Interviewer: The target is the FDX-ACB domain of the phenylalanine--tRNA ligase beta subunit from Bdellovibrio bacteriovorus: SKFPIVERDFAFVMPKALKVGDVLKDIRKAGAGLLLNVDVFDLYEGEKMEAGKKSVAIRIWLQDKNATLQETQINETTTKILESLKKNFDLSVR

The starting binder is an antibody Fv: VH: EVQLVQSGAEVKKPGASVKVSCKASGYTFTNQEVHWVRQAPGQGLEWIGYIFVSNGIATYRRKFQGRVTMTADTSTSTVYMELSSLRSEDTAVYYCARYARIGEFRVIAYWGQGTLVTVSS VL: DVQVTQSPSSLSASVGDRVTITCRSSQSLEDSFGINYLSWYLHKPGKAPQLLIYEVSNRLSGVPDRFSGSGSGTDFTLTISSLQPEDFATYYCQQSLNGRLTFGQGTKVEIK

The two are predicted to dock like this:
């Protein structure tokens, strides 16, 4: 049987022109090793948003195929992802 | 309108498996996660897990890990939940439910009609 | 797993009464952005569960304003300001922190 999958959700306010696909590629690269998958599960561009901005909700799925994930492993991976997004896209978790 | 229609009631013997279907129709959001919740007689609601339909990744409550499998068929907009090694305590009404966007927040708001699974010797 | 516990488990009340139900979580349901992942459901026998309140205090469209929710962190409350005949049901709080859901054990509100 498989070990438990751990999921984490992040929301980012980003320019409408920023391609979400590029953000997802960076997440896959930064999360390599424990990242099972990443996908967008919500997108908001409504009138409550700052002009030219959108809110993108992203879910990551983490798994260690050989063991139950420890909190330190989860935190290390999420930190790597968030640092990469800050560096490459100037994104911060809202 | 979003509708979730589940397969009909099932009667099973201990040790068997059951596979319940949940067909979605109406409006489809970009968010495609389907949750399963059950209620045994005289008991409260119990979350079993969910499946993210577009990529087929499922997450299960720990007590069901190893006995439950959720799958999705995007071509028919149908999700399945299979529970194996059935015991009498698995007798329950099983519900599928989907996330929906309500205002700026996301919740589980759309529920199927429920499927009674009875496990008896 | 995050546990949520409701109080009371059951109560008897008359039409017009004010009813208060509490929900306590084994850990904070508040994320770093101040969002609290707590919702309230109504469930009647033979029916699917019905969402009443999401994110602590937001009523779903069509839910009467006699239903209100409050709280943060580990302590949450559902209040029915003036109980109506259709409100006799079982109420559940539900946490959704980290994508894993847990329901409280339920509070059965019965007619006195």
């Amino acid at each position: 049987s498989k070990f438990p999958i751990v999921e984490r959700d992040f929301a980012f306010v980003m320019p409408k022109a920023l391609k979400v696909g590029d953000v997802l590629k960076d997440i896959r690269k930064a999360g390599a090793g424990l990242l099972l998958n990443v996908d967008v599960f919500d997108l908001y561009e409504g009138e409550k948003m700052e002009a030219g901005k959108k809110s993108v909700a992203i879910r990551i799925w983490l798994q260690d195929k050989n063991a139950t994930l420890q909190e330190t492993q989860i935190n290390e991976t999420t930190t790597k992802i968030l640092e990469s997004l800050k560096k490459n896209f100037d994104l911060s978790v809202r | 309108e979003v509708q979730l229609v589940q397969s009909g009631a099932e009667v099973k013997k201990p040790g068997a498996s059951v596979k319940v279907s949940c067909k979605a129709s109406g409006y489809t959001f970009t968010n495609q996660e389907v949750h399963w919740v059950r209620q045994a007689p005289g008991q409260g609601l119990e979350w079993i897990g969910y499946i993210f339909v577009s990529n087929g990744i499922a997450t299960y409550r720990r007590k069901f890990q190893g006995r439950v499998t959720m799958t999705a068929d995007t071509s028919t907009s149908t999700v399945y939940m299979e529970l194996s090694s059935l015991r009498s305590e698995d007798t329950a009404v099983y519900y599928c439910a989907r996330y929906a966007r309500i205002g700026e927040f996301r919740v589980i708001a759309y529920w199927g009609q429920g499927t009674l699974v009875t496990v008896s010797s | 797993d995050v546990q949520v516990t409701q109080s009371p488990s059951s109560l008897s009340a008359s039409v017009g009464d004010r009813v208060t139900i509490t929900c306590r979580s084994s850990q904070s349901l508040e994320d770093s952005f101040g969002i609290n992942y707590l919702s309230w459901y109504l469930h009647k026998p033979g029916k699917a569960p019905q969402l009443l309140i999401y994110e602590v205090s937001n009523r779903l469209s069509g839910v009467p304003d006699r239903f209100s929710g409050s709280g943060s962190g580990t302590d949450f409350t559902l209040t029915i300001s003036s109980l109506q005949p259709e409100d006799f049901a079982t109420y559940y709080c539900q946490q959704s922190l980290n994508g894993r859901l847990t329901f409280g054990q339920g509070t059965k509100v019965e007619i006195k």

How does it sit?

Designer: It lies across the target's strands. Numbering each chain sequentially, heavy E33, R101 and E104 form salt bridges with target R59, D42 and K48, respectively. Heavy Y50, F52 and I57 gather around target W61, and light F33 rests against target R94. All structures and binding effects here are computed estimates, untested by experiment.

Interviewer: What does the first trial, heavy R106I, do?

Designer: It ranks lower than the start. The arginine lies against target F41 and D42, despite the like charge of target R59 nearby. Isoleucine yields no reliable pose.

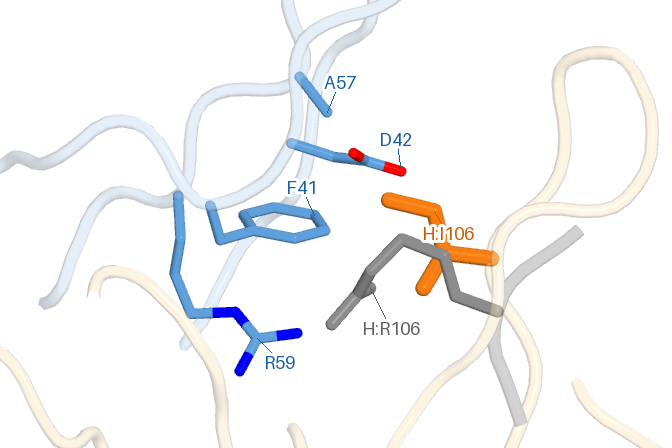
Heavy R106I near target F41, D42, A57 and R59, with the old side chain gray, the new orange and target residues blue. These views use one predicted model apiece and draw its polar contacts as dashes; the text follows the consensus of the predictions, so the two can differ.

Interviewer: And heavy R106Y?

Designer: The predicted effect is negative, and the pose is again uncertain. Both replacements suggest that arginine's reach and charge suit the area around target D42.

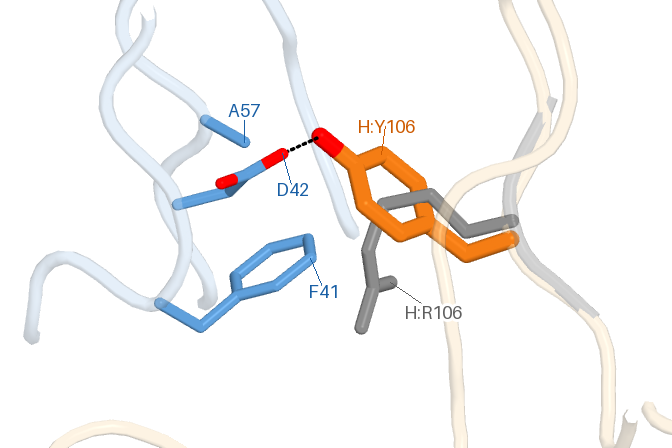
Heavy R106Y with target F41, D42 and A57, the old binder overlaid on the new pose.

Interviewer: What about heavy E33D?

Designer: It is computed to be favorable and is kept. The shorter acid retains the salt bridge to target R59, while light N98 gains a backbone hydrogen bond with target E7. Shortening may let the neighboring loop settle closer.

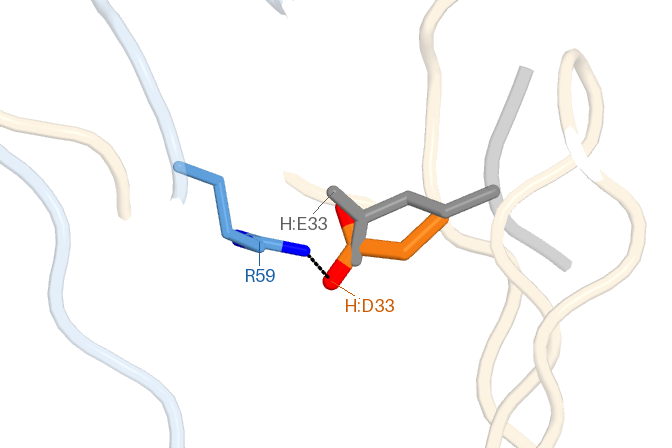
Heavy E33D with target R59.

Interviewer: How does light F33L fare?

Designer: It ranks higher and is carried forward too. In the best design so far, the phenylalanine contacts target F10 and L82; leucine contacts target F10 and V93. A smaller hydrophobic group may fit there more easily.

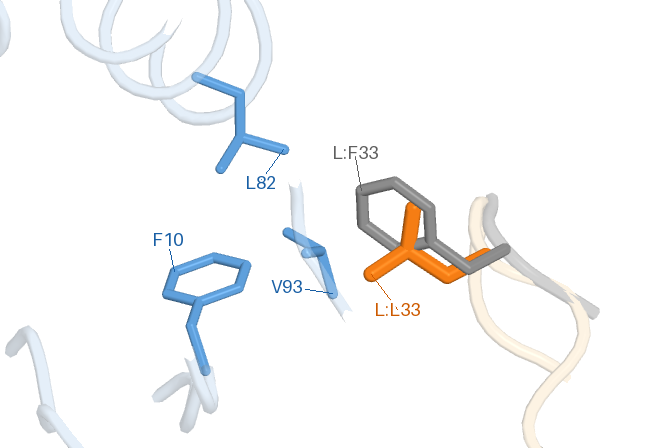
Light F33L with target F10, L82 and V93.

Interviewer: And light N98K?

Designer: That is computed to be unfavorable. Asparagine touches target V6 and hydrogen-bonds to target R8 and the E7 backbone. Lysine only grazes target D9, and the pose moves, costing the hydrogen bonds from heavy Y50 and S54 to target E7 and D39.

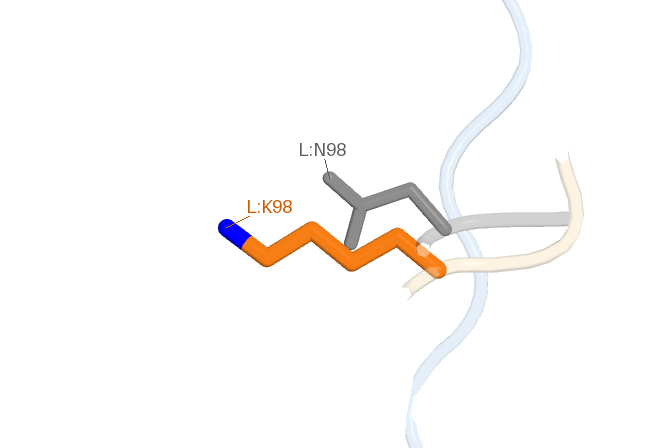
Light N98K, the old binder overlaid on the new pose.

Interviewer: What happens with heavy R101L?

Designer: Its predicted effect is negative. Arginine makes a salt bridge with target D42 and a hydrogen bond to target S55. Leucine meets target F41 in a shifted pose, which apparently cannot replace those polar links.

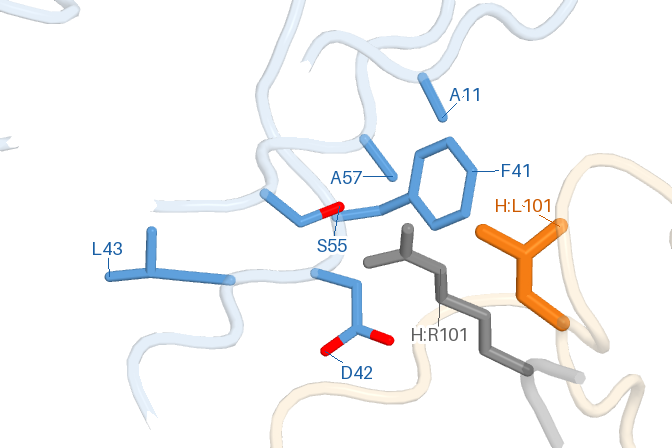
Heavy R101L with target A11, F41, D42, L43, S55 and A57.

Interviewer: And heavy I57H?

Designer: It ranks lower. Histidine stays against target W61 but trades target N37 for I5, and heavy F52 and S54 lose contact with target D39. The polar ring may suit this patch less well than isoleucine.

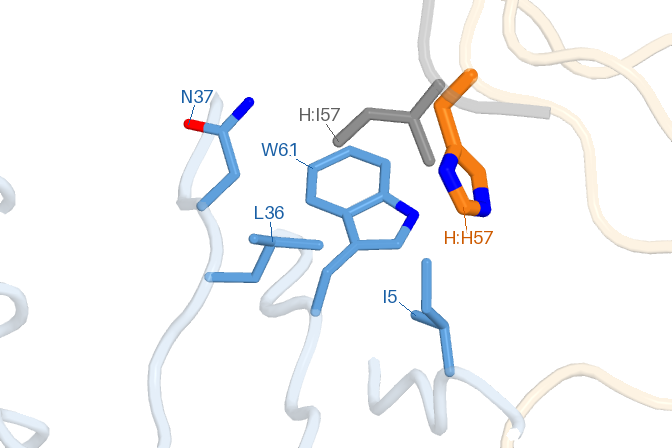
Heavy I57H with target I5, L36, N37 and W61.

Interviewer: What about heavy E104L?

Designer: The predicted effect is about neutral, so it is not kept. The glutamate, here paired with target R94, gives way to leucine against target Y44 and M49. The binder shifts and heavy R106 gains a salt bridge to target D42, so gains may offset losses.

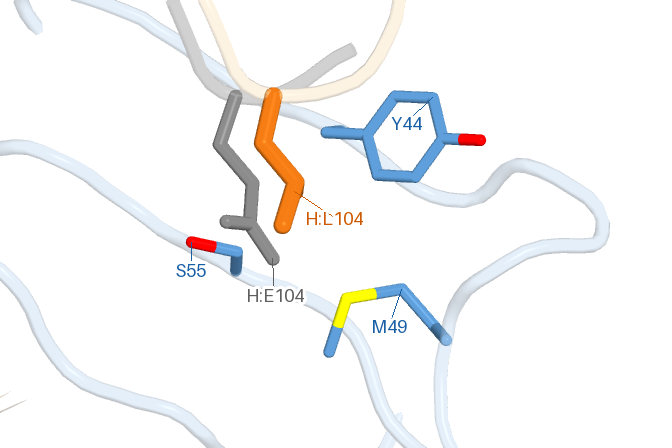
Heavy E104L with target Y44, M49 and S55, the old binder overlaid on the new pose.

Interviewer: How do heavy N55F and light I35W do together?

Designer: They rank far lower. Heavy N55 only brushes target N37, D39 and W61, and light I35 has no consistent contact. With both aromatics, no dependable pose emerges. Crowding is possible, but neither mutation can be singled out.

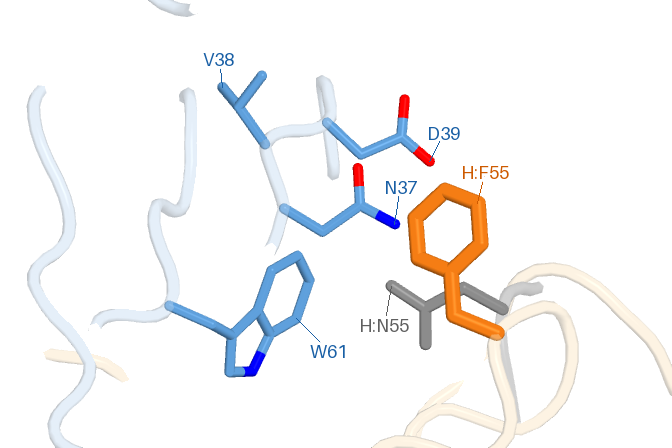
Heavy N55F with target N37, V38, D39 and W61.

Interviewer: And light S96T with light G99S?

Designer: The predicted effect is positive, and both join the best design so far. Light G99 scarcely reaches target E7, whereas serine hydrogen-bonds to it and makes a backbone hydrogen bond to target D9. Neither residue at light 96 has a stable target contact. The pose shifts, bringing heavy I57, Q65 and E104 against target I5, P4 and Y44, though heavy Y50 and S54 lose their bonds to target E7 and D39.

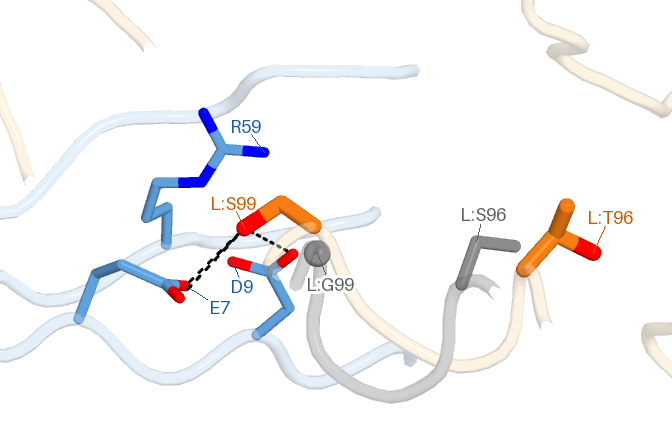
Light G99S and S96T with target E7, D9 and R59, the old binder overlaid on the new pose.

Interviewer: What does light N98D do?

Designer: It ranks about level and is left out. Either residue now only skims target D9. Light D31 loses its salt bridge to target R94, perhaps balanced by new hydrogen bonds from heavy S54 and T59 to target D39 and E7.

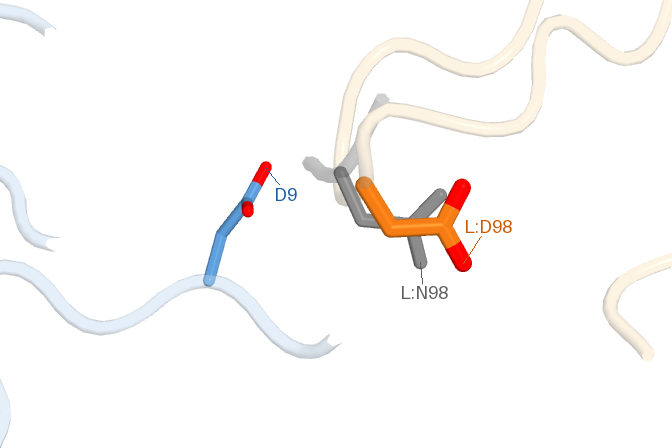
Light N98D with target D9.

Interviewer: What about two reversions, heavy D33E and light S99G?

Designer: Together they are computed to be roughly neutral and are not adopted. The salt bridge to target R59 persists. Glycine loses the hydrogen bond to target E7 but keeps the backbone bond to target D9, and heavy Y50 and T59 bond to target E7 instead.

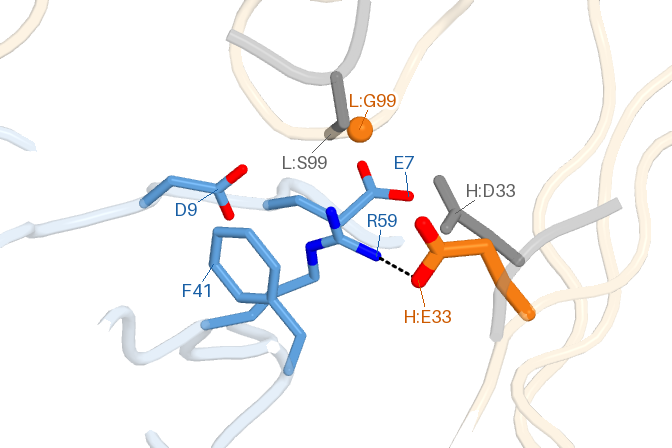
Light S99G and heavy D33E with target E7, D9, F41 and R59.

Interviewer: And heavy D33E alone?

Designer: The ranking hardly changes, so aspartate stays. Both acids pair with target R59, and aspartate's earlier advantage seems to depend on its surroundings.

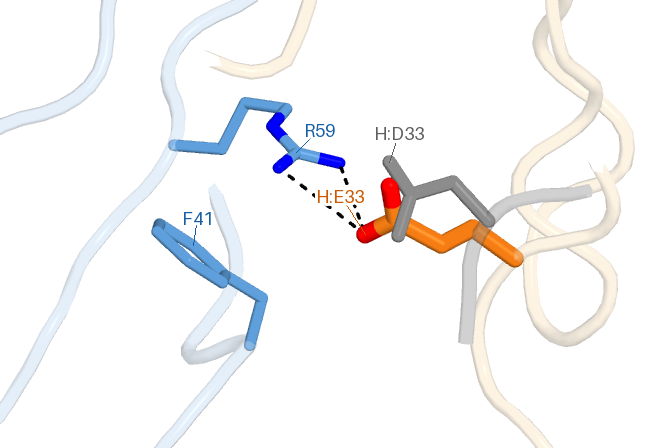
Heavy D33E with target F41 and R59.

Interviewer: How does light R100K fare?

Designer: Its predicted effect is strongly negative. Both side chains lie against target E7. Heavy F52 and Q65 lose contact with target F41 and P4, while hydrogen bonds form elsewhere. The contacts do not explain so large a drop.

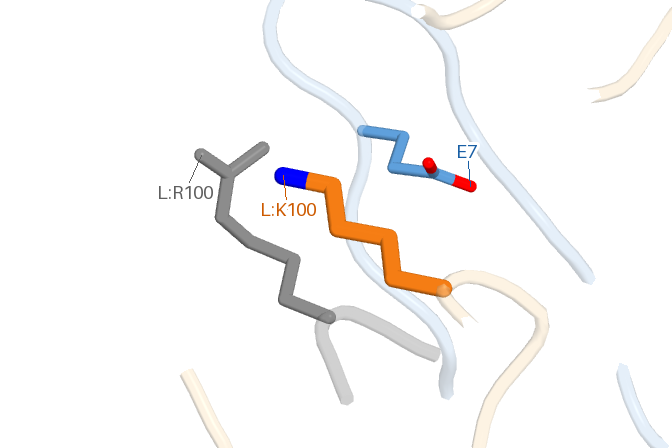
Light R100K with target E7.

Interviewer: And light Y37T?

Designer: It ranks lower. Tyrosine just reaches target R94, and threonine has no lasting contact. Heavy Y50 and T59 also stop packing against target E7, so the ring may support the interface indirectly.

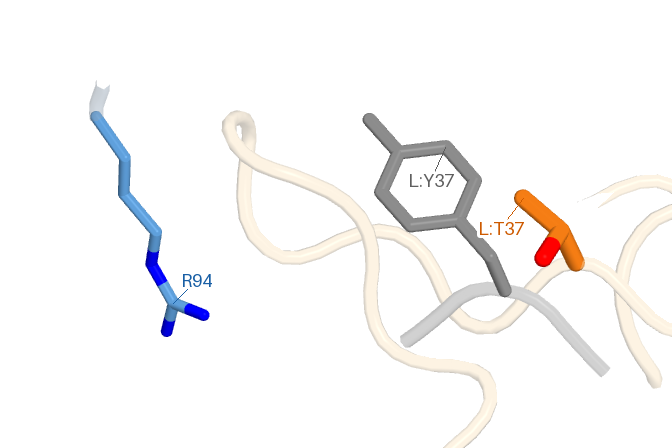
Light Y37T with target R94.

Interviewer: What about light S99G alone?

Designer: It is computed to be strongly unfavorable. The hydrogen bonds to target E7 and D9 both disappear, leaving faint contact with target D9 and R59. Serine therefore appears important alongside heavy D33, although glycine is tolerated with heavy E33, where the backbone bond survives.

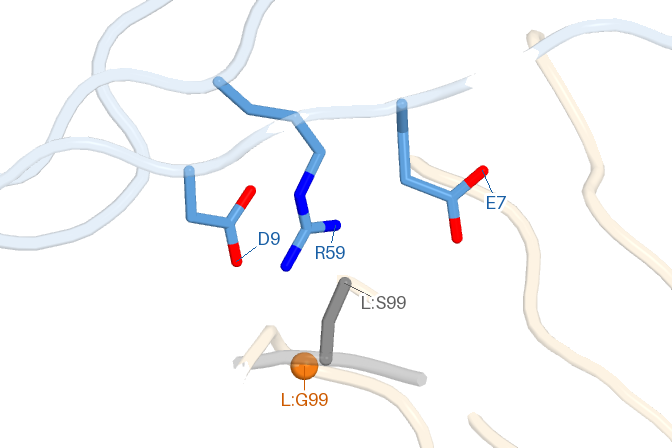
Light S99G with target E7, D9 and R59.

Interviewer: And heavy T59K with light S99Y?

Designer: The pair ranks lower. Lysine keeps threonine's contact with target E7, adding a salt bridge there and a hydrogen bond to the target I5 backbone. Tyrosine spreads over target E7, R8 and D9 and bonds to the D9 backbone. Losing serine's bond to target E7 and packing elsewhere at target P4, I5 and R59 may outweigh this, but the mutations' effects cannot be separated.

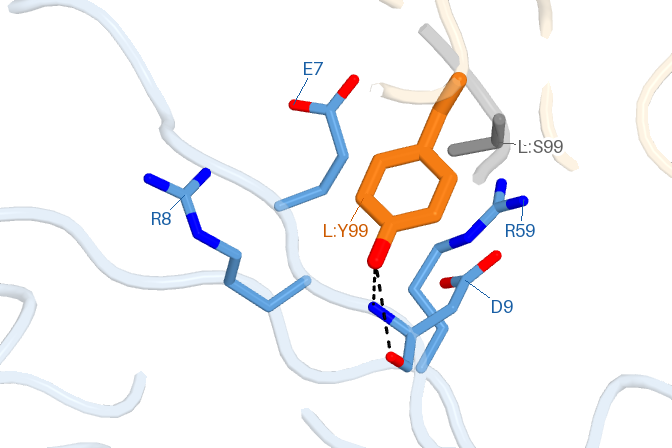
Light S99Y with target E7, R8, D9 and R59.

Interviewer: Which design is best overall?

Designer: The one carrying heavy E33D and light F33L, S96T and G99S: VH: EVQLVQSGAEVKKPGASVKVSCKASGYTFTNQDVHWVRQAPGQGLEWIGYIFVSNGIATYRRKFQGRVTMTADTSTSTVYMELSSLRSEDTAVYYCARYARIGEFRVIAYWGQGTLVTVSS VL: DVQVTQSPSSLSASVGDRVTITCRSSQSLEDSLGINYLSWYLHKPGKAPQLLIYEVSNRLSGVPDRFSGSGSGTDFTLTISSLQPEDFATYYCQQTLNSRLTFGQGTKVEIK

It ranks far higher than the start, with moderate confidence in its predicted interface.

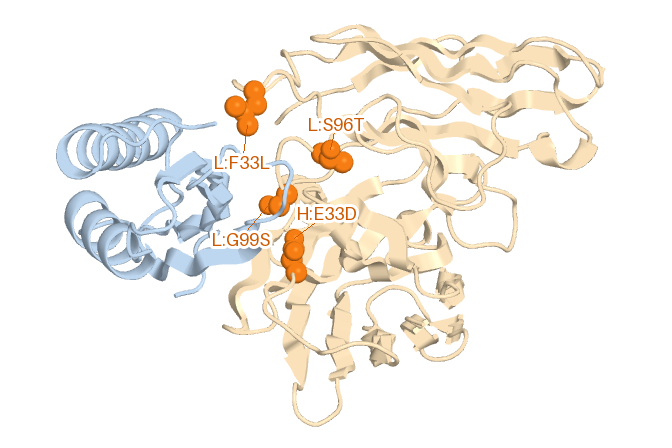
The whole final complex, target pale blue and binder pale orange, with side chains that differ from the start as orange spheres.

Interviewer: What does this target want from a binder?

Designer: The predictions favor an aromatic and hydrophobic center, with heavy Y50, F52 and I57 around target W61 and F41. Beside it they favor an acid at heavy 33 for target R59, and arginines at heavy 101 and 106 near target D42. Heavy 104 accepts glutamate or leucine.

On the light chain, they favor leucine over phenylalanine at 33, which finishes against target R94, a small hydrogen-bonding serine at 99 for target E7 and D9, and arginine at 100 against target E7.

They disfavor lysine at light 98 or 100, histidine at heavy 57, shrinking light Y37 to threonine, and adding aromatics at heavy 55 and light 35 together. Neither conserving a charge nor adding a salt bridge ensures a favorable prediction, because the rest of the interface can rearrange.